Mutating a nanobody against ClpS

The nanobody studied here covers a surface of ClpS where helices, loops and strands meet, exposing aromatic side chains alongside polar groups and an acidic loop residue. The target is the ATP-dependent Clp protease adapter protein ClpS from Actinomycetes.

Target sequence: MTAAPQTVPVDKPDIDEASEFARPWVTIVHNDPVNLMSYVTWVFQQLFGYSRDKAELLMLDVHQKGRAVVSAGARERMEHDATRLHSYGLWATVDRQ

Starting nanobody sequence: EVQLVESGGGVVQPGGSLRLSCAASGFTFSSATMYWYRQAAGIERELIARITSSGSTRYVDSVKGRFTISRDNSENTMYLQMNSLRAEDTGLYYCAKKDFPPDGIPSEMIWGQGTLVTVSS

Folding the sequences together gives this model.
Amino acid sequence: MTAAPQTVPVDKPDIDEASEFARPWVTIVHNDPVNLMSYVTWVFQQLFGYSRDKAELLMLDVHQKGRAVVSAGARERMEHDATRLHSYGLWATVDRQ
Amino acid sequence: EVQLVESGGGVVQPGGSLRLSCAASGFTFSSATMYWYRQAAGIERELIARITSSGSTRYVDSVKGRFTISRDNSENTMYLQMNSLRAEDTGLYYCAKKDFPPDGIPSEMIWGQGTLVTVSS
């Protein structure tokens, strides 16, 4: 039984969780000309298990639009994804969708 | 054998400066893009700066304007000048380069052992 009576202010830790769930975090890869298009495609396949076609579409967004959202989910998972991308020399940030 | 050896770390007060060095050997330094990373306790390594063979630089926003990456190809050495240091800059600083394996499959970076920077009052 949760303590949610009208006379006692309810601690709403779920408000932050609901906000993160309703607006999930994303990992964004930014273009850097030092990384070949084929290398970026390969990294996306290795890290995220994407098909070659999906990885190429994301890589083309990085190359042509300067950035692509490559992953979405909980903040800690998106920070981990960004760290993994960094280990391959890619520039990645975490942001809200 | 590729070797990257960082030096120049130490203890400084907030607002202070340090210059890190990365001595490189075992590859053609002048042709390589070189990277600086840092790792705070309990966190995975963060890419903070890179410099191309032609000298083109890029920085993460948190260090932009405070840190300057440079290279001296005649000494096979990369540098990181760190100014206006803050407590959050504390960590182990690594230089790195991309691996070029013979089988043609890309791999992660080749890393140095790191040099410790502590920013504390």

All structures and outcomes below are computed predictions, untested by experiment. Numbering runs sequentially along each chain, without an antibody numbering scheme. Each trial mutates the baseline, the best design so far, and is compared with it. Mutations are always in the binder, whose variable loops are called CDR1, CDR2 and CDR3.

Trial 1. The mutation is P to W at position 106 in CDR3, where the proline rests against target Y39. In silico, this should raise affinity for the target. W106 keeps the Y39 contact, reaches target L36, S38 and W42, and hydrogen-bonds to S38, while binder R58 gains a salt bridge to target D32. The broad indole ring probably covers this aromatic patch better than proline can. W106 joins the baseline.

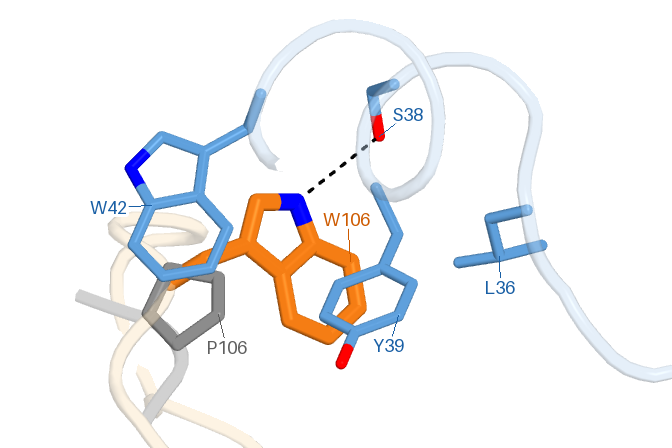
P106W beside target L36, S38, Y39 and W42, with the old side chain gray, the new one orange and target residues blue. Here and below, any dashes link polar atoms that lie close in one sampled model; only those that persist from model to model count as bonds in the text.

Trial 2. The mutations are R to L at position 58 in CDR2 and E to L at position 108 in CDR3. R58 pairs with target D32, hydrogen-bonds to the N31 backbone and lies against W91, while E108 touches target Y88. The sequence containing both is predicted to bind far more loosely. No reliable pose emerges. Leucine cannot make arginine's polar bonds, a plausible cost, though either mutation could contribute.

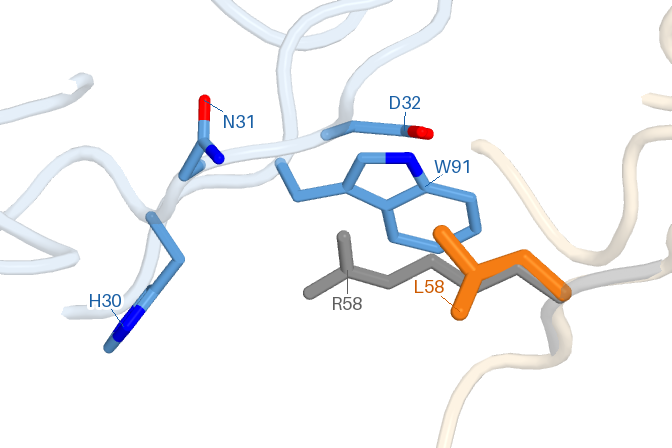
R58L near target H30, N31, D32 and W91, with the variant laid onto the earlier design's pose.

Trial 3. R to I at position 58 comes with M to Q at position 109 in CDR3. R58 engages target N31, D32 and W91, and M109 leans on target Y88. This variant is computed to be a much weaker binder than the baseline. Its placement is uncertain. Losing a charge beside D32 and adding a polar amide beside Y88 could both hurt.

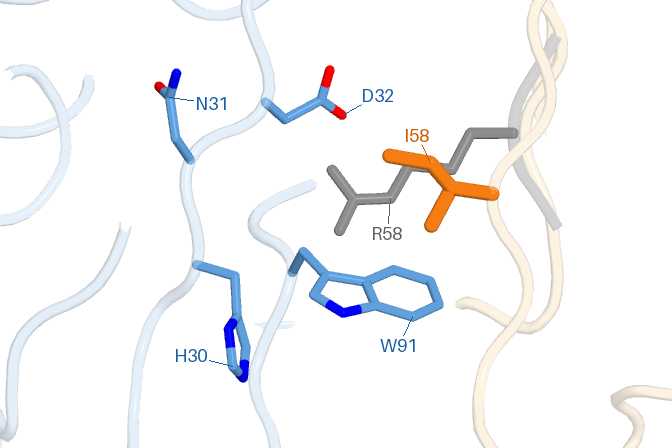
R58I with target H30, N31, D32 and W91.

Trial 4. The mutations are Y to F at position 35 in CDR1 and F to N at position 100 in CDR3. Y35 sits against target G89, and F100 grazes target L36. In silico, the pair should lower affinity. F35 still meets G89, but N100 has no lasting contact, and binder W106 stops packing against target S38. The missing hydroxyl or the missing ring may have helped position the binder's loops.

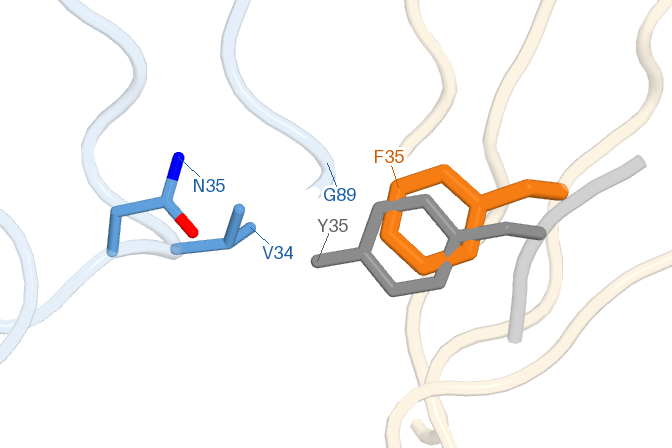
Y35F with target V34, N35 and G89.

Trial 5. The mutation is P to L at position 101, a CDR3 residue with no stable target contact. The sequence containing it is predicted to bind much more loosely. It cannot be placed with confidence, so contacts offer no explanation. Proline restricts the backbone and may hold CDR3 in a useful shape.

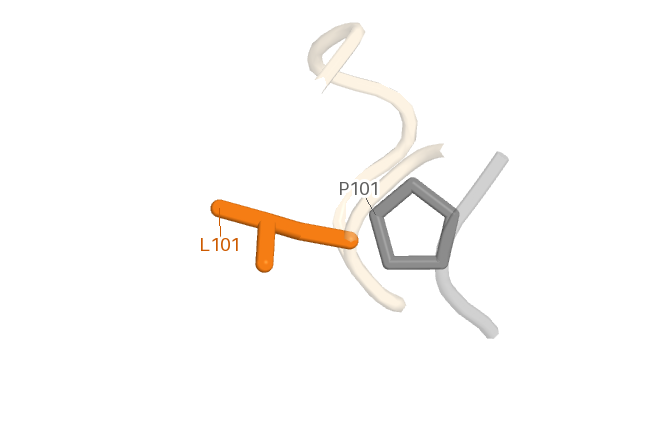
P101L, with the variant laid onto the earlier design's pose and no target residue close enough to draw.

Trial 6. W to I at position 106 is paired with E to M at position 108. W106 spans target L36, S38, Y39 and W42, and E108 touches target Y88. The variant is modelled as a far weaker binder than the baseline. There is no dependable pose to inspect. Isoleucine lacks tryptophan's flat face and hydrogen-bond donor, a likely loss, although its effect is not separated from that of M108.

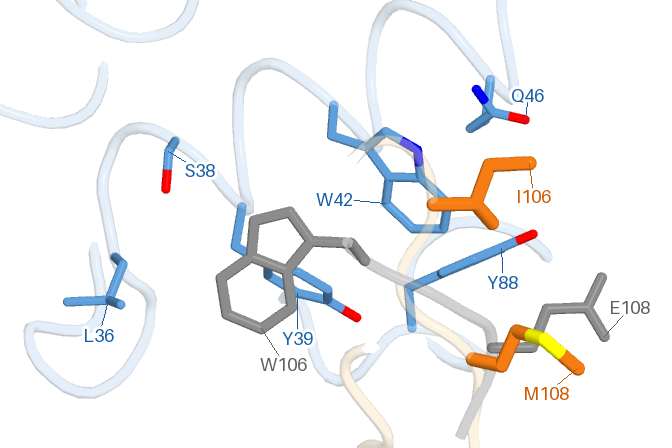
W106I and E108M near target L36, S38, Y39, W42, Q46 and Y88, with the variant laid onto the earlier design's pose.

Trial 7. The mutations are K to L at position 98 in CDR3 and W to H at position 106. K98 hydrogen-bonds to target N35 and lies along Y39, which also belongs to the patch under binder W106. In silico, they should lower affinity. The binding geometry is unresolved. Leucine gives up lysine's amino group and histidine offers a smaller ring than tryptophan, so both are possible causes.

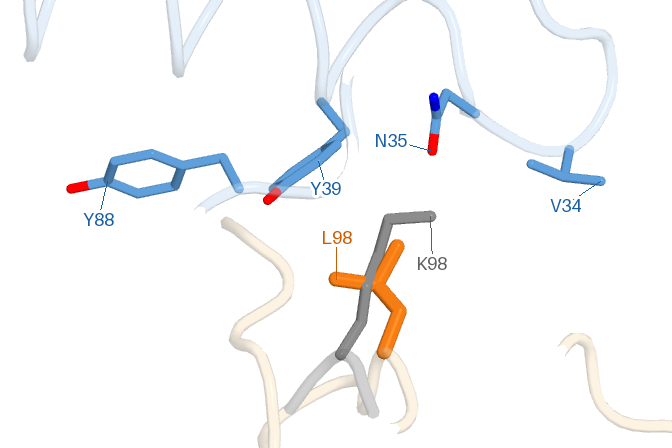
K98L with target V34, N35, Y39 and Y88.

Trial 8. I to V at position 105 accompanies S to G at position 107, both in CDR3. In the current baseline, I105 has no persistent contact and S107 only brushes target W42. The sequence containing both is predicted to bind more tightly. V105 also lacks a steady partner, G107 skims target Y39, W42 and Y88, and binder R58 loses its salt bridge to target D32. These contacts do not explain the gain, though smaller neighbors may help binder W106 settle. Both mutations are carried forward.

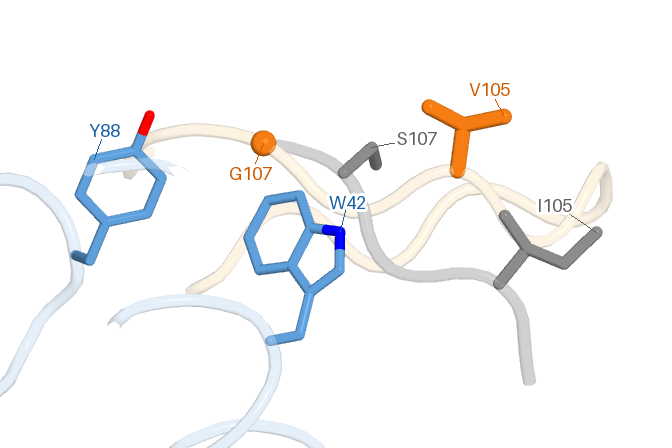
S107G and I105V with target W42 and Y88.

Trial 9. The mutations are F to T at position 100 and M to L at position 109. F100 now rests on target Y39, while M109 contacts target Y88 and G89 and shares a backbone hydrogen bond with S87. This variant is expected to be a much weaker binder than the baseline. No trustworthy pose is found. Removing a ring and replacing a flexible chain with a branched one might each disturb packing.

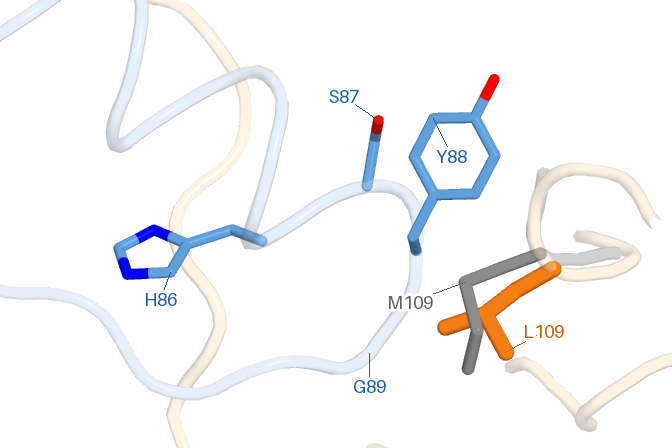
M109L with target H86, S87, Y88 and G89.

Trial 10. The mutation is E to Y at position 108, where glutamate lies against target Y88. In silico, this should sharply lower affinity. The variant has no convincing placement, but one possibility is that a bulky ring does not fit beside Y88.

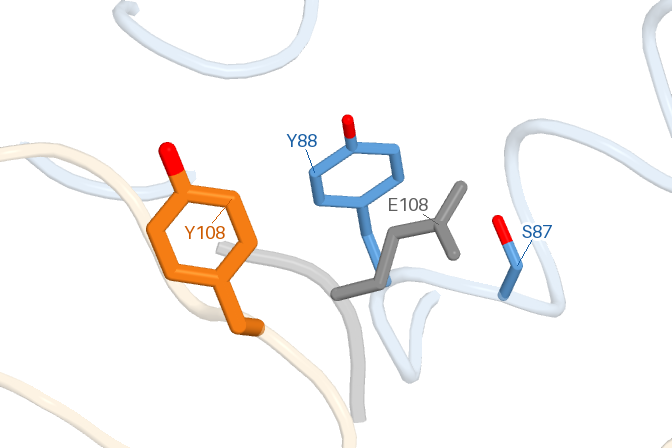
E108Y near target S87 and Y88, with the variant laid onto the earlier design's pose.

Trial 11. P to L at position 101 is combined with E to P at position 108. P101 has no regular target partner, and E108 touches target Y88. The sequence containing both is predicted to bind far more loosely. Neither new residue holds a contact. Binder F100 and W106 lose their packing against target Y39 and S38 respectively, and binder M109 loses its backbone bond to target S87. Such scattered losses suggest a shift in CDR3.

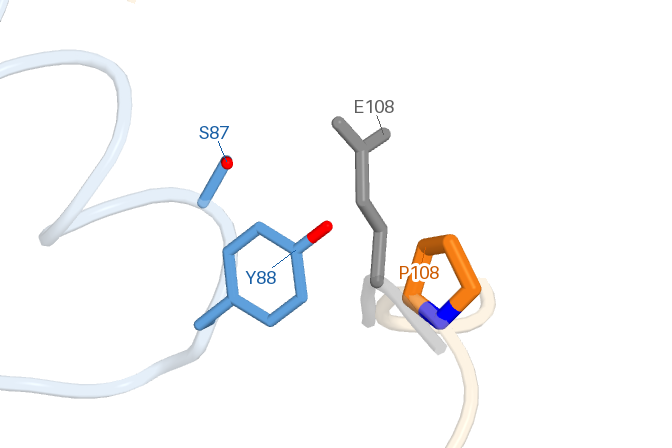
E108P with target S87 and Y88.

Trial 12. P to L at position 101 is now made alone on this baseline, where the proline makes no sustained contact. The variant is computed to be a far weaker binder than the baseline. L101 finds no partner either. Binder Y37 gains a hydrogen bond to the target G89 backbone, but binder F100 leaves target Y39 and binder M109 loses its bond to target S87. An indirect effect through loop shape seems likely.

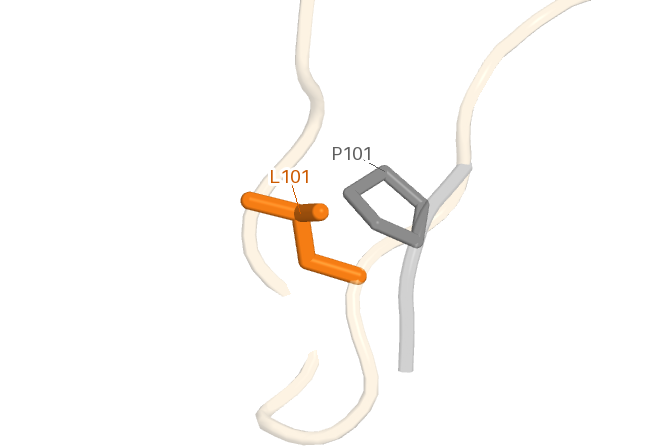
P101L, with no target residue near enough to draw.

Trial 13. The mutations are T to S at position 52 and Y to K at position 59, both in CDR2. T52 lightly touches target V34, as Y59 does target W91. In silico, the pair should raise affinity. Both contacts stay faint, but binder T33, Y35 and Y37 gain packing against target V34, G89 and S87 respectively. Binder F100 and W106 stop packing against target Y39 and S38, and the backbone bond from binder M109 to target S87 disappears. The nanobody may be seated a little differently, though neither mutation can be credited alone. Both enter the baseline.

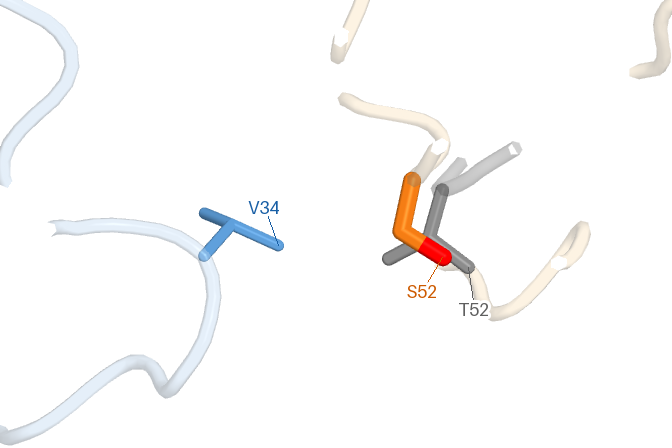
T52S with target V34.

Trial 14. The mutation is M to L at position 109, where methionine presses against target Y88. The sequence containing it is predicted to bind much more loosely. L109 still meets Y88 and makes a backbone hydrogen bond with target S87, while binder E108 loses a hydrogen bond to Y88. These changes hardly explain so large a drop. Methionine's slender, flexible chain may simply fit better.

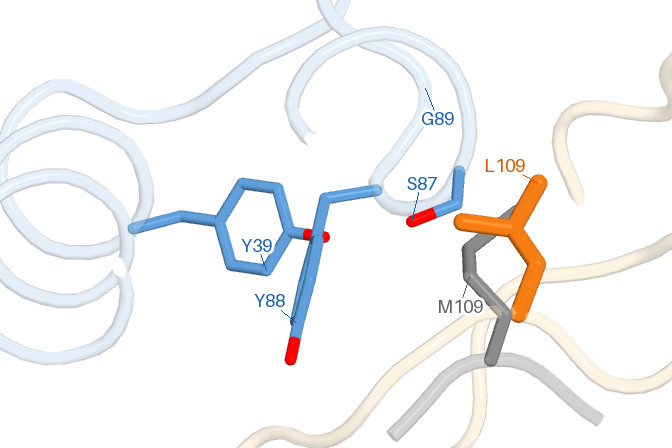
M109L with target Y39, S87, Y88 and G89.

Trial 15. P to L at position 101 is joined by M to L at position 109. P101 has no steady partner, and M109 rests on target Y88. This variant is modelled as a much weaker binder than the baseline. Its pose is too uncertain to read, but the result agrees with the predicted cost of each mutation alone.

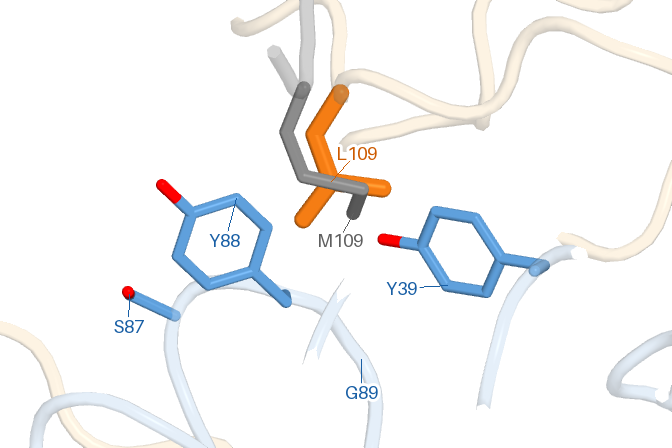
M109L beside target Y39, S87, Y88 and G89.

Trial 16. The mutation is E to P at position 108, where glutamate now both touches and hydrogen-bonds to target Y88. In silico, this should leave affinity about the same. P108 only grazes target W42 and Y88. The hydrogen bond appears dispensable, or proline's rigidity may offset its loss. The baseline keeps E108.

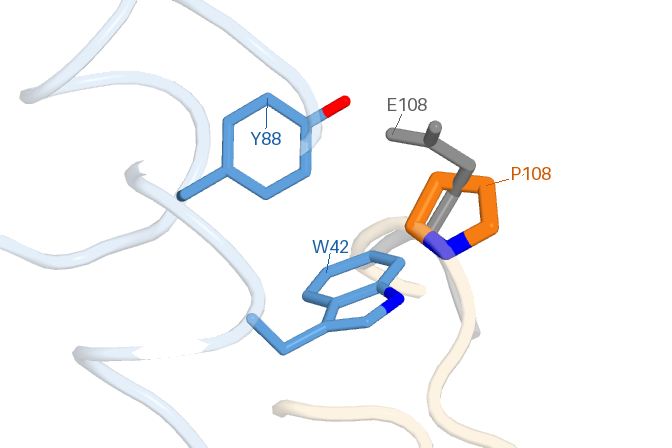
E108P with target W42 and Y88.

Trial 17. E to P at position 108 is paired with M to L at position 109, changing neighbors that both contact target Y88. The sequence containing them is predicted to bind more loosely. P108 brushes target W42 and Y88, L109 lies against target S87 and Y88, and binder Y37 loses its packing with S87. Since E108P alone is roughly neutral, leucine is the likelier cause.

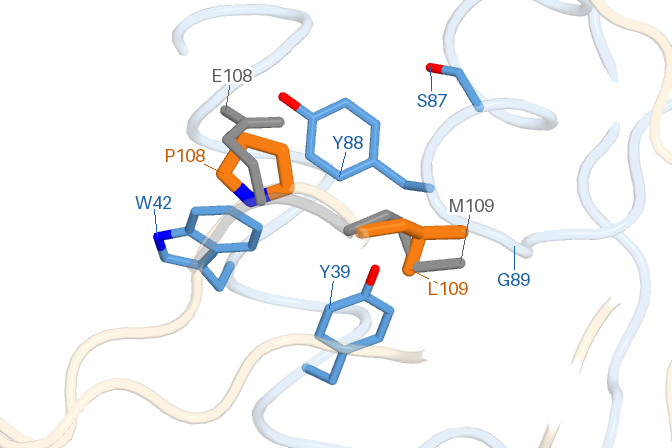
M109L and E108P with target Y39, W42, S87, Y88 and G89.

Trial 18. K to Y at position 59 restores the starting residue, alongside W to H at position 106. K59 skims target W91, and W106 covers target L36, Y39 and W42. The variant is expected to be a weaker binder than the baseline. H106 retains only W42, adding a hydrogen bond to it, while binder F100 and V105 pick up target Y39 and W42. Binder R58, K98 and E108 lose polar bonds to target D32, V34 and Y88 respectively. Histidine is probably too small to span the patch, though the reversion may also matter.

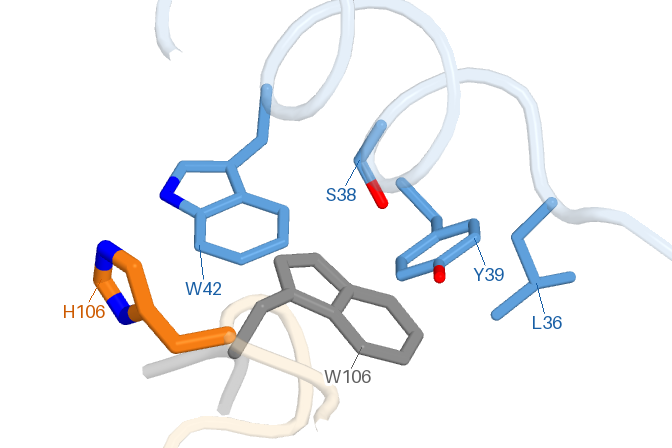
W106H with target L36, S38, Y39 and W42.

Trial 19. P to L at position 101 is made alone on the current baseline, where proline still lacks a consistent contact. In silico, this should lower affinity. Leucine makes no lasting contact either, so the interface gives no explanation, and loop shape remains the likely reason.

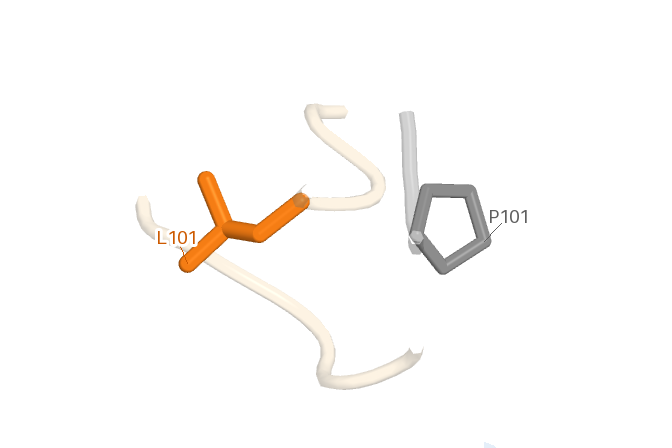
P101L, with the old binder laid onto the new pose and no target residue close enough to draw.

The best design overall comes from trial 13 and carries T52S, Y59K, I105V, P106W and S107G. It is predicted to bind far better than the starting nanobody, with moderate confidence in the modelled interface.

Final sequence: EVQLVESGGGVVQPGGSLRLSCAASGFTFSSATMYWYRQAAGIERELIARISSSGSTRKVDSVKGRFTISRDNSENTMYLQMNSLRAEDTGLYYCAKKDFPPDGVWGEMIWGQGTLVTVSS

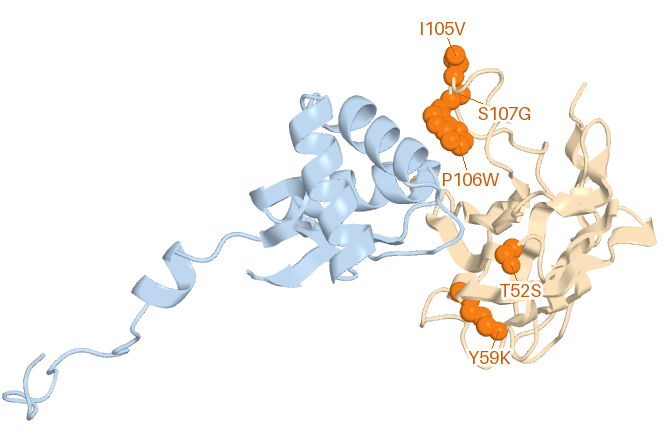
The whole final complex, with the target pale blue, the binder pale orange and side chains that differ from the start as orange spheres.

Against this target, the predictions favor a large aromatic side chain at binder position 106, covering target L36, Y39 and W42. Tryptophan here is the only gain traced to a single mutation. They also favor methionine at 109 against target Y88, and proline at 101, apparently for loop shape. Valine at 105 with glycine at 107, and serine at 52 with lysine at 59, are supported only as pairs.

Long, positively charged side chains appear to suit the target's polar loop: binder R50 and R58 pair with target D32, and binder K98 hydrogen-bonds to target N35 and the V34 backbone. Binder T33 and Y35 add packing against target V34 and G89. The framework, never mutated here, also carries the modelled interface, with binder Y37 and L47 around target H86 and G89, binder E44 at target H80 and T83, and binder L47 and V60 on target W91.

The predictions argue against leucine at binder positions 101 and 109, and against tyrosine at 108, although proline is tolerated there. They also disfavor aliphatic replacements at 58 and 98, smaller residues at 106 and small polar ones at 100, with less certainty because each was tried only alongside another mutation.